# An antibody Fv against the UPF0248 protein ENV36_06610

We begin with an antibody Fv set against the strands and loops of its target, the UPF0248 protein ENV36_06610 from a Candidatus Bathyarchaeota archaeon. All structures and binding outcomes here are predictions, with no affinity measurements behind them.

The starting design: VH: QVQLQQWGAGLLKPSETLSLTCAVYGGSFSGHYYSWIRQPPGKGLEWIGEIKDSGSTNYNPSLKSRVTMSVDTSKNQFSLKVSSVTAADTAVYFCARNFPGGLGPAVWGKGTTVTVSS VL: QSVLTQPPSASGTPGQRVSISCSGSSSAIGLDLVWWYQQLPGTAPKLLIFHANRRPSGVPDRFSGSKSGTSASLAISGLRSEDEADYYCAALGAGLKTPVFGTGTKVTVL

The target: MYLLKVKCFDFKMHPLKNILNKLFWGGKEKPEDYKIVYIHRGAPGNLKSLNASCITKIGKSWFSFKDNEEEKIIPFHRVTLIVNLKTGEYLWRKL

Folding the sequences together gives this model.
């Protein structure tokens, strides 16, 4: 499920920034319970995943994560799914 | 806890429109995707499509031209219509609620047998 | 739409372990985006496993799921007569747009 809650007009903020901040700073969620699926050319089906606990920095329209000893950046527009591994709930679903 | 009750006409003639309705009890209707799945006699499961409580739909491409789904949030109901039916549409039709925000059916209705006479 | 292939049948005696494979071209299985359903004779399917290996509340732990590459597997340990049913895998199809069901496996308890 994709849910964007806005009071007025907020075109400066990508919804994924709020979702990811809530995972880390909301107090209720454990990032290790979430899988992020993103577009990655060369992978099977051009999709790859990471556990949200691997995120090191959340920018305006991107996030970074550490893959082994290499830091990588994924722009938000490449994110296709964010799913809770324990409940099956989807926080982000790009159709 | 969450339960689905489905109903609709079970016997149709070719060219008629199949119409089924599913009601959700014992849980929230909002924030979920709802699916229809069918199973022809002796065959496997075929996903027909899904609808979000907002009314947004996603249909099986092979059926899309004949399928319409709708929601009635005031009644906690969602519905399926399949136009121009033929004998190939004979099946048991199941409604389902997906996991919250997910694509996988989680809770299934009991099914409605639909027979299209030849 | 992708096809998820399952063996048409599997069998075992009470107490044995039965495994059912699910394979196809779907990248979803490699990402653990696969579900399993049990359909008892004359009834609606029931969710057994989600996300490759998670059990919803109320599903006995003798049902387990796993995956290897683009192939998923459902195992039933301690097979019981009430496990005689059809079993379906499901996964997201190409581009993770729509779900696809597997071809189904009839499990017979001898």

Numbering runs sequentially along each chain. Antibody residues carry VH or VL, and unprefixed residues belong to the target.

On the VH side, CDR-H3 lay along G88, E89 and Y90, while VH Y33, VH E50 and VH L103 gathered around R93. On the VL side, CDR-L1 covered K35 and L47, CDR-L2 met the stretch from V83 to G88, and CDR-L3 reached L47, L81 and L95. Each variant was made from the working design, the best up to that point, and compared with it.

## The target's K86 loop and Y90

The first variant, VL F50L, replaced a framework phenylalanine that rested against K86, T87 and G88. It ranked higher and became the working design. The leucine touched only T87, VL H51 moved from G88 to L85, and VL R54 lost a hydrogen bond to the L85 backbone. These shifts offered no clear explanation for the gain.

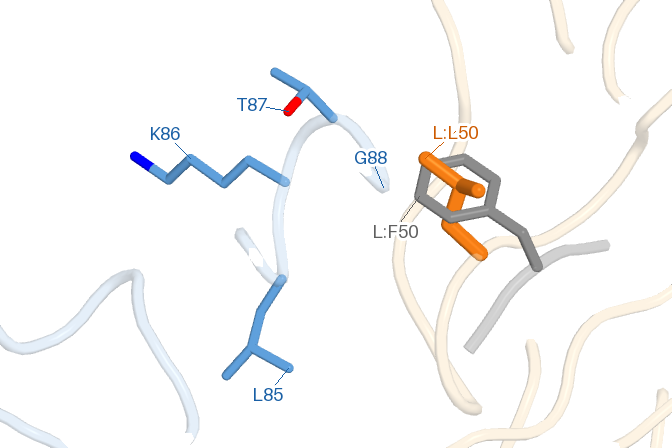
VL F50L is shown with the old side chain in gray, the new one in orange and target residues L85 to G88 in blue. Each close-up shows one of several predicted models, with close polar atoms joined by dashes; the text counts only contacts that most of the models share.

VH G101I put a branched side chain on a CDR-H3 glycine that only grazed Y90 and R93. Computed binding went down sharply, and the complex could not be modelled with confidence. The loop may have lacked room there, or needed a backbone shape that glycine adopts easily.

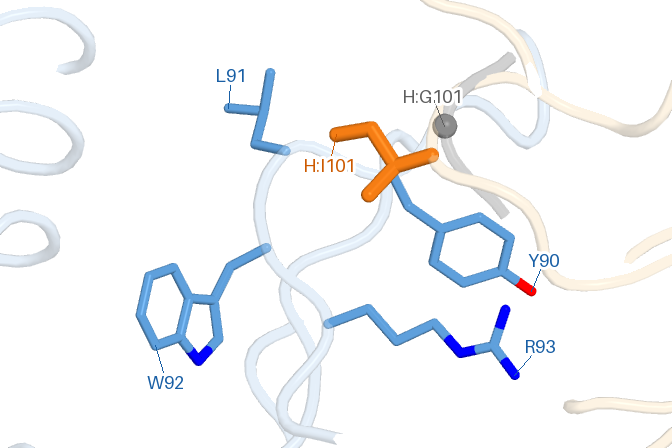
VH G101I is shown beside target residues Y90 to R93.

VL R54K changed an arginine that lay against K86, close to its positive charge. This variant ranked far lower and gave no reliable binding geometry. Since lysine kept the charge, simple repulsion did not explain the drop.

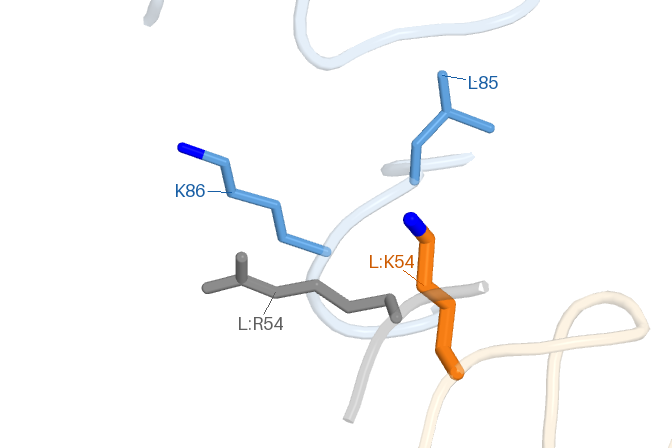
VL R54K appears with target residues L85 and K86.

## CDR-L1 and CDR-H3

VL S27Y enlarged a serine that touched P44. Computed binding stayed about level, and the serine was retained. The tyrosine reached G45 as well as P44, but extra coverage of this loop apparently added little.

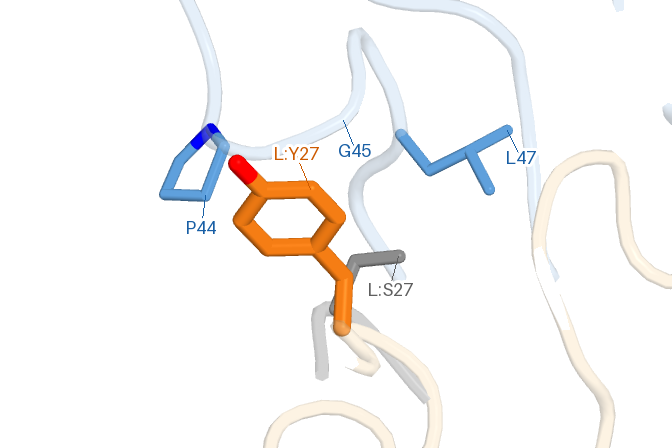
VL S27Y is drawn near target residues P44, G45 and L47.

VH F99Y added a hydroxyl to the ring that sat against G88 and Y90. The mutation was predicted to destabilize the complex severely. No dependable structure emerged, so we can only suppose that the hydroxyl was crowded or lacked a hydrogen-bond partner.

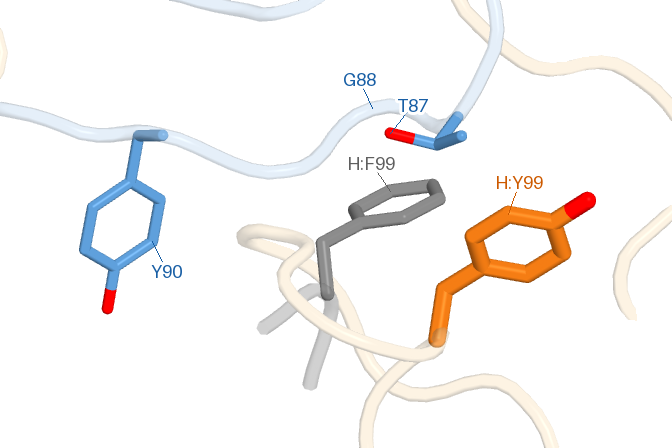
VH F99Y is shown with target residues T87, G88 and Y90.

VH L103P replaced a leucine that leaned on R93 and hydrogen-bonded to Y90 through its backbone. Computed binding went up substantially, making this the working design. The proline nestled against both Y90 and R93. VH Y33 regained contact with R93, and VL K97 made a backbone hydrogen bond to R93 and touched L95, although VL L50 left T87. Proline restricts the backbone, and it may have held CDR-H3 in a shape suited to this surface.

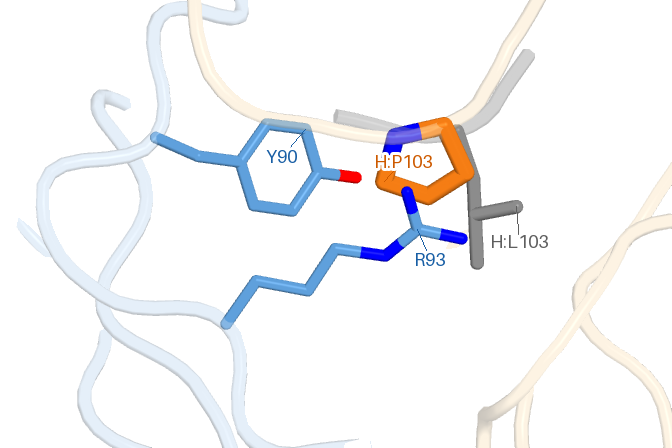
VH L103P appears alongside target residues Y90 and R93.

## Around the target's R93

VL K97T shortened a CDR-L3 lysine that touched L95 and bonded to R93 through its backbone. The ranking hardly moved, and the lysine stayed. Threonine lost L95 but preserved the hydrogen bond, suggesting that the backbone mattered more here than the side chain.

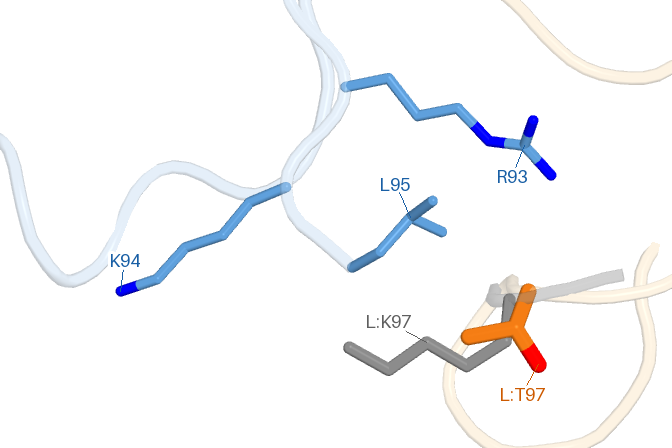
VL K97T is drawn with target residues R93, K94 and L95.

VH E50L/P103Y changed both the glutamate that formed a salt bridge with R93 and the proline against Y90 and R93. The pair ranked far lower, with no trustworthy placement on the target. Losing the negative charge or forcing a large ring into the loop could each have been responsible.

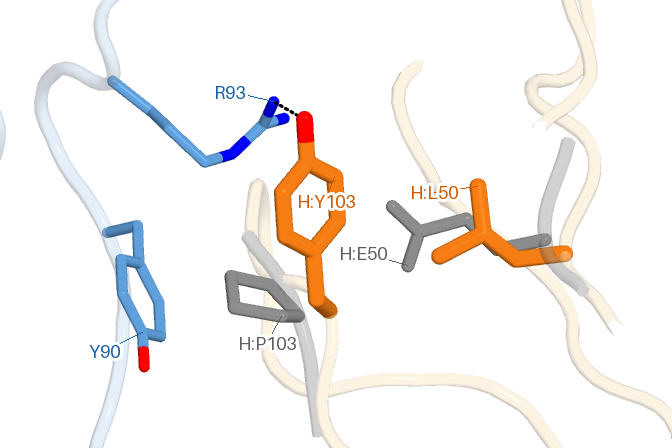
VH E50L/P103Y is shown with target residues Y90 and R93.

VH Y33Q exchanged the aromatic side chain lying against R93 for an amide. Computed binding went down. The glutamine did hydrogen-bond to R93, and VL L31 picked up V37. A broad ring probably suited the arginine better than a flexible polar group competing with water.

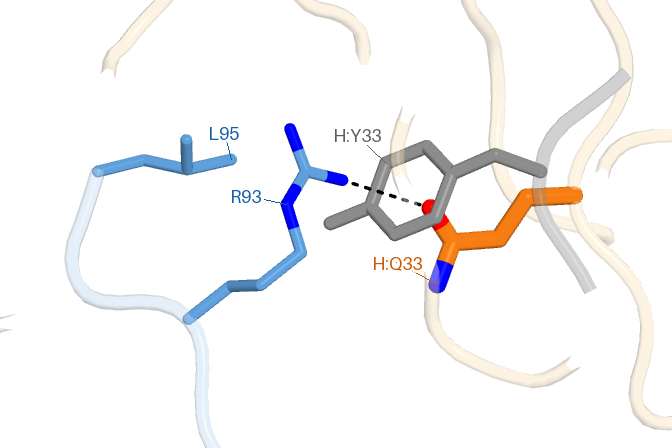
VH Y33Q appears near target residues R93 and L95.

## The target's P44 loop and the T87 to Y90 stretch

The next variant combined VH A106K with VL G30R, at two positions with no consistent target contact. Together they were predicted to stabilize the complex, and both entered the working design. VL R30 lay against P44 and hydrogen-bonded to the backbones of P44 and L47, while VH K106 made no lasting contact. VL L50 recovered T87, and VL L31 let go of L47 and K48. Arginine is well suited to reaching backbone carbonyls, but neither mutation was tried alone, so the gain belonged to the pair.

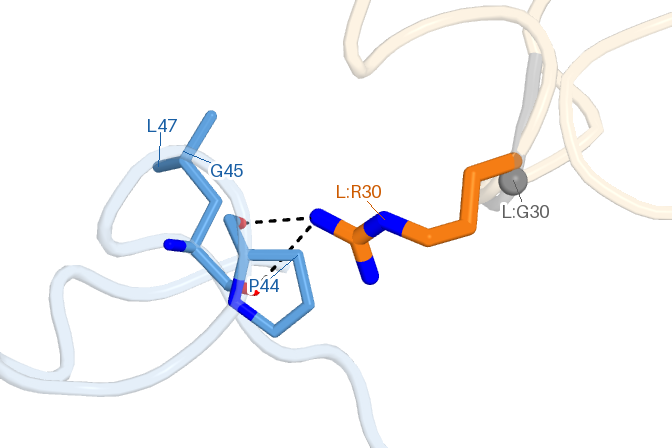
VL G30R is shown with target residues P44, G45 and L47.

VH F99N/G102Y replaced the phenylalanine covering T87, G88 and Y90, along with a glycine that just brushed Y90 and R93. Computed binding fell steeply, and the arrangement of the complex was left uncertain. Lost aromatic packing, added bulk in the loop, or both may have been the cause.

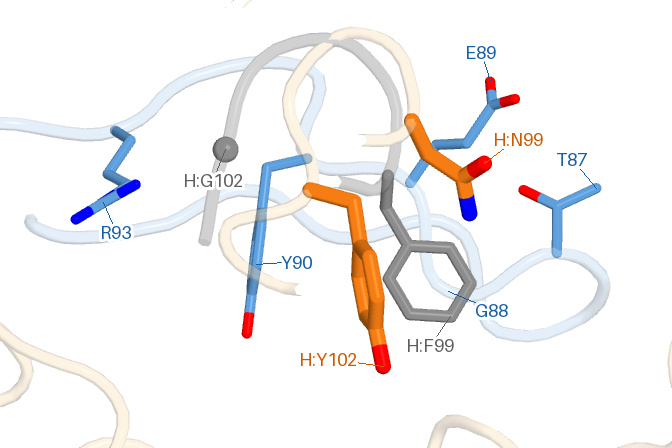
VH F99N/G102Y is drawn beside target residues T87 to Y90 and R93.

VH G101L came together with VL S27R. The glycine had only skimmed Y90 and R93, as the serine had P44, G45 and L47. This variant ranked much lower. The leucine reached Y90 and the arginine G45, but VH F99 lost Y90, VL H51 lost V83, and VL R30 lost its bond to L47. Crowding in CDR-H3 would fit both this result and VH G101I, though the VL mutation may have contributed.

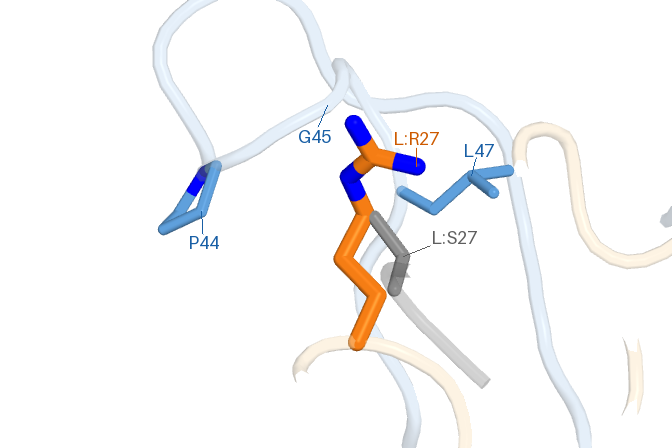
VL S27R appears with target residues P44, G45 and L47.

VH F99L put an aliphatic side chain in place of the ring on T87, G88 and Y90. It was predicted to destabilize the complex. The leucine made only glancing contact with T87 and G88 and none with Y90. Among other shifts, VH Y33 came away from R93. Hydrophobicity alone seemed insufficient without the reach and flat face of phenylalanine.

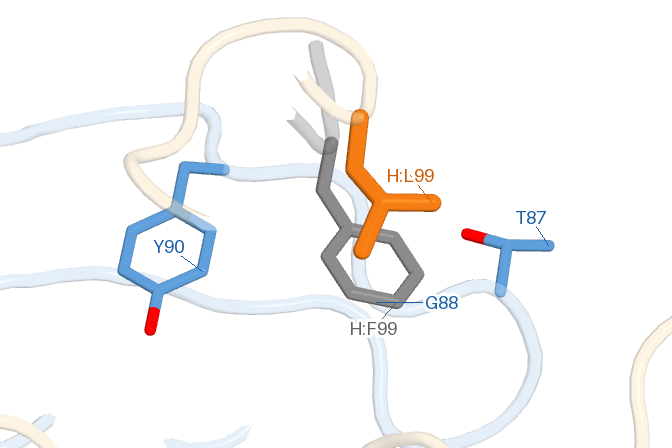
VH F99L is shown beside target residues T87, G88 and Y90.

## CDR-L3 and the CDR-L2 region

VL K97Q returned to the lysine that touched L95 and made a backbone bond to R93. Computed binding was essentially unchanged, and the mutation was not kept. Glutamine preserved both contacts and added a hydrogen bond to the K94 backbone, while VL L31 regained L47 and K48. As with threonine, the choice of side chain seemed to matter little.

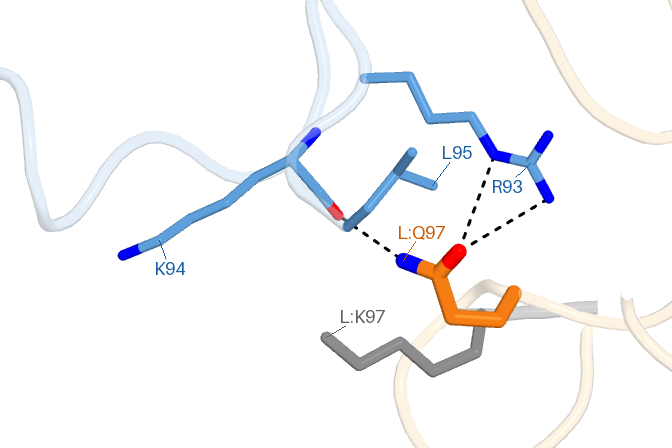
VL K97Q is drawn near target residues R93, K94 and L95.

VL R54Q put a neutral residue in place of the arginine resting on K86. It ranked about the same, so the arginine remained. Glutamine still touched K86, while VL H51 lost V83 and its bond to L85, VL L50 gained G88, and VL L31 gained V37. A positive charge was apparently dispensable here, which left the lysine result, from an earlier working design, unexplained.

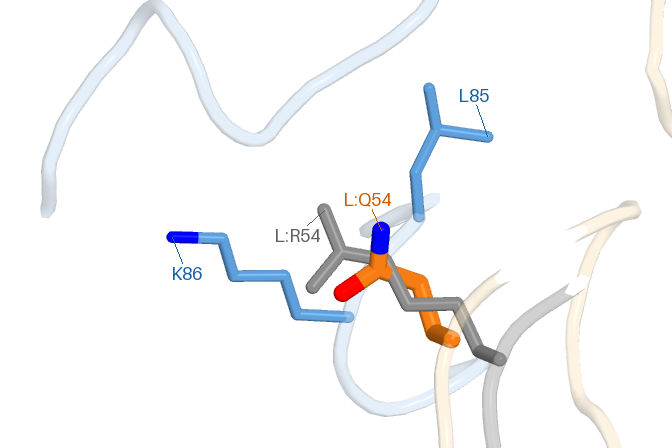
VL R54Q appears beside target residues L85 and K86.

VL L50F restored the starting phenylalanine where leucine touched only T87. Predicted stability held steady, and the leucine stayed. The ring again covered K86, T87 and G88, and VL H51 moved from L85 back to G88. The earlier advantage of leucine may therefore have depended on the surrounding sequence.

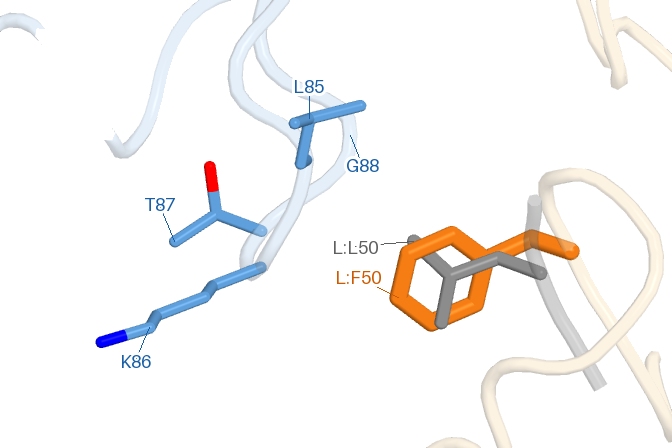
VL L50F is shown with target residues L85 to G88.

## CDR-H2

VH E50K reversed the charge of the glutamate paired with R93. Computed binding went down by a wide margin. Two positive groups now sat close together, VH Y33 lost R93, and VH F99 lost Y90, although VH G101 gained a backbone bond to R93. Together with the variant containing VH E50L, this suggested that the salt bridge was an anchor of the interface.

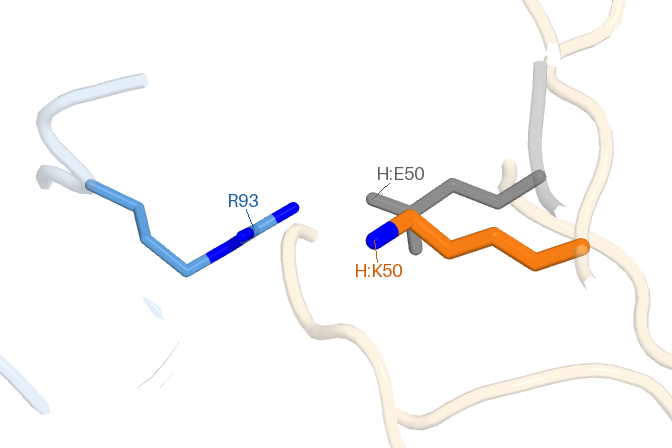
VH E50K is drawn with target residue R93.

## The interface as a whole

The best design carried VH L103P/A106K and VL G30R/F50L. It ranked far higher than the start, and its interface was modelled with confidence.

Its sequence: VH: QVQLQQWGAGLLKPSETLSLTCAVYGGSFSGHYYSWIRQPPGKGLEWIGEIKDSGSTNYNPSLKSRVTMSVDTSKNQFSLKVSSVTAADTAVYFCARNFPGGPGPKVWGKGTTVTVSS VL: QSVLTQPPSASGTPGQRVSISCSGSSSAIRLDLVWWYQQLPGTAPKLLILHANRRPSGVPDRFSGSKSGTSASLAISGLRSEDEADYYCAALGAGLKTPVFGTGTKVTVL

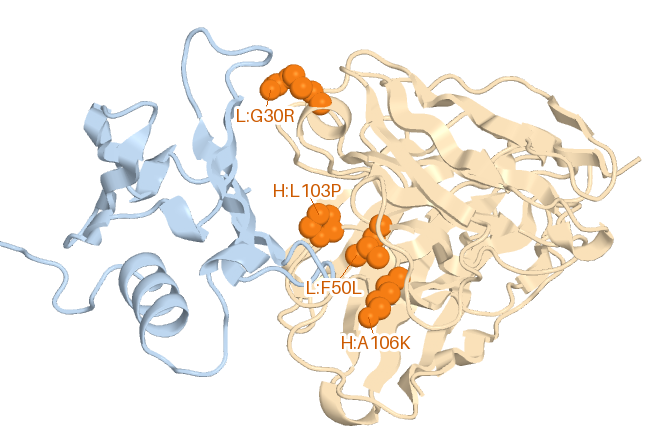
The whole final complex is shown with the target in pale blue, the antibody in pale orange and the side chains that differ from the start as orange spheres.

So what did this target want? Around R93, the predictions favored a negative charge at VH 50, an aromatic ring at VH 33 and proline at VH 103. Along T87 to Y90, they favored phenylalanine at VH 99 and glycine at VH 101. Arginine at VL 30, bonding to the backbone of the P44 loop, was favored in company with VH K106. The modelled interface also included the salt bridge from VL D32 to K35, the backbone bond from VH P100 to Y90, and VL L96 against V37, L47 and L81, though none of these was varied.

There was more latitude at VL 97, which accepted lysine, threonine or glutamine, at VL 27, which accepted tyrosine, and at VL 50, where leucine and phenylalanine ended up comparable. The predictions argued against a positive charge at VH 50, bulk at VH 101, glutamine at VH 33, and even the conservative-looking mutations VH F99Y, VH F99L and VL R54K.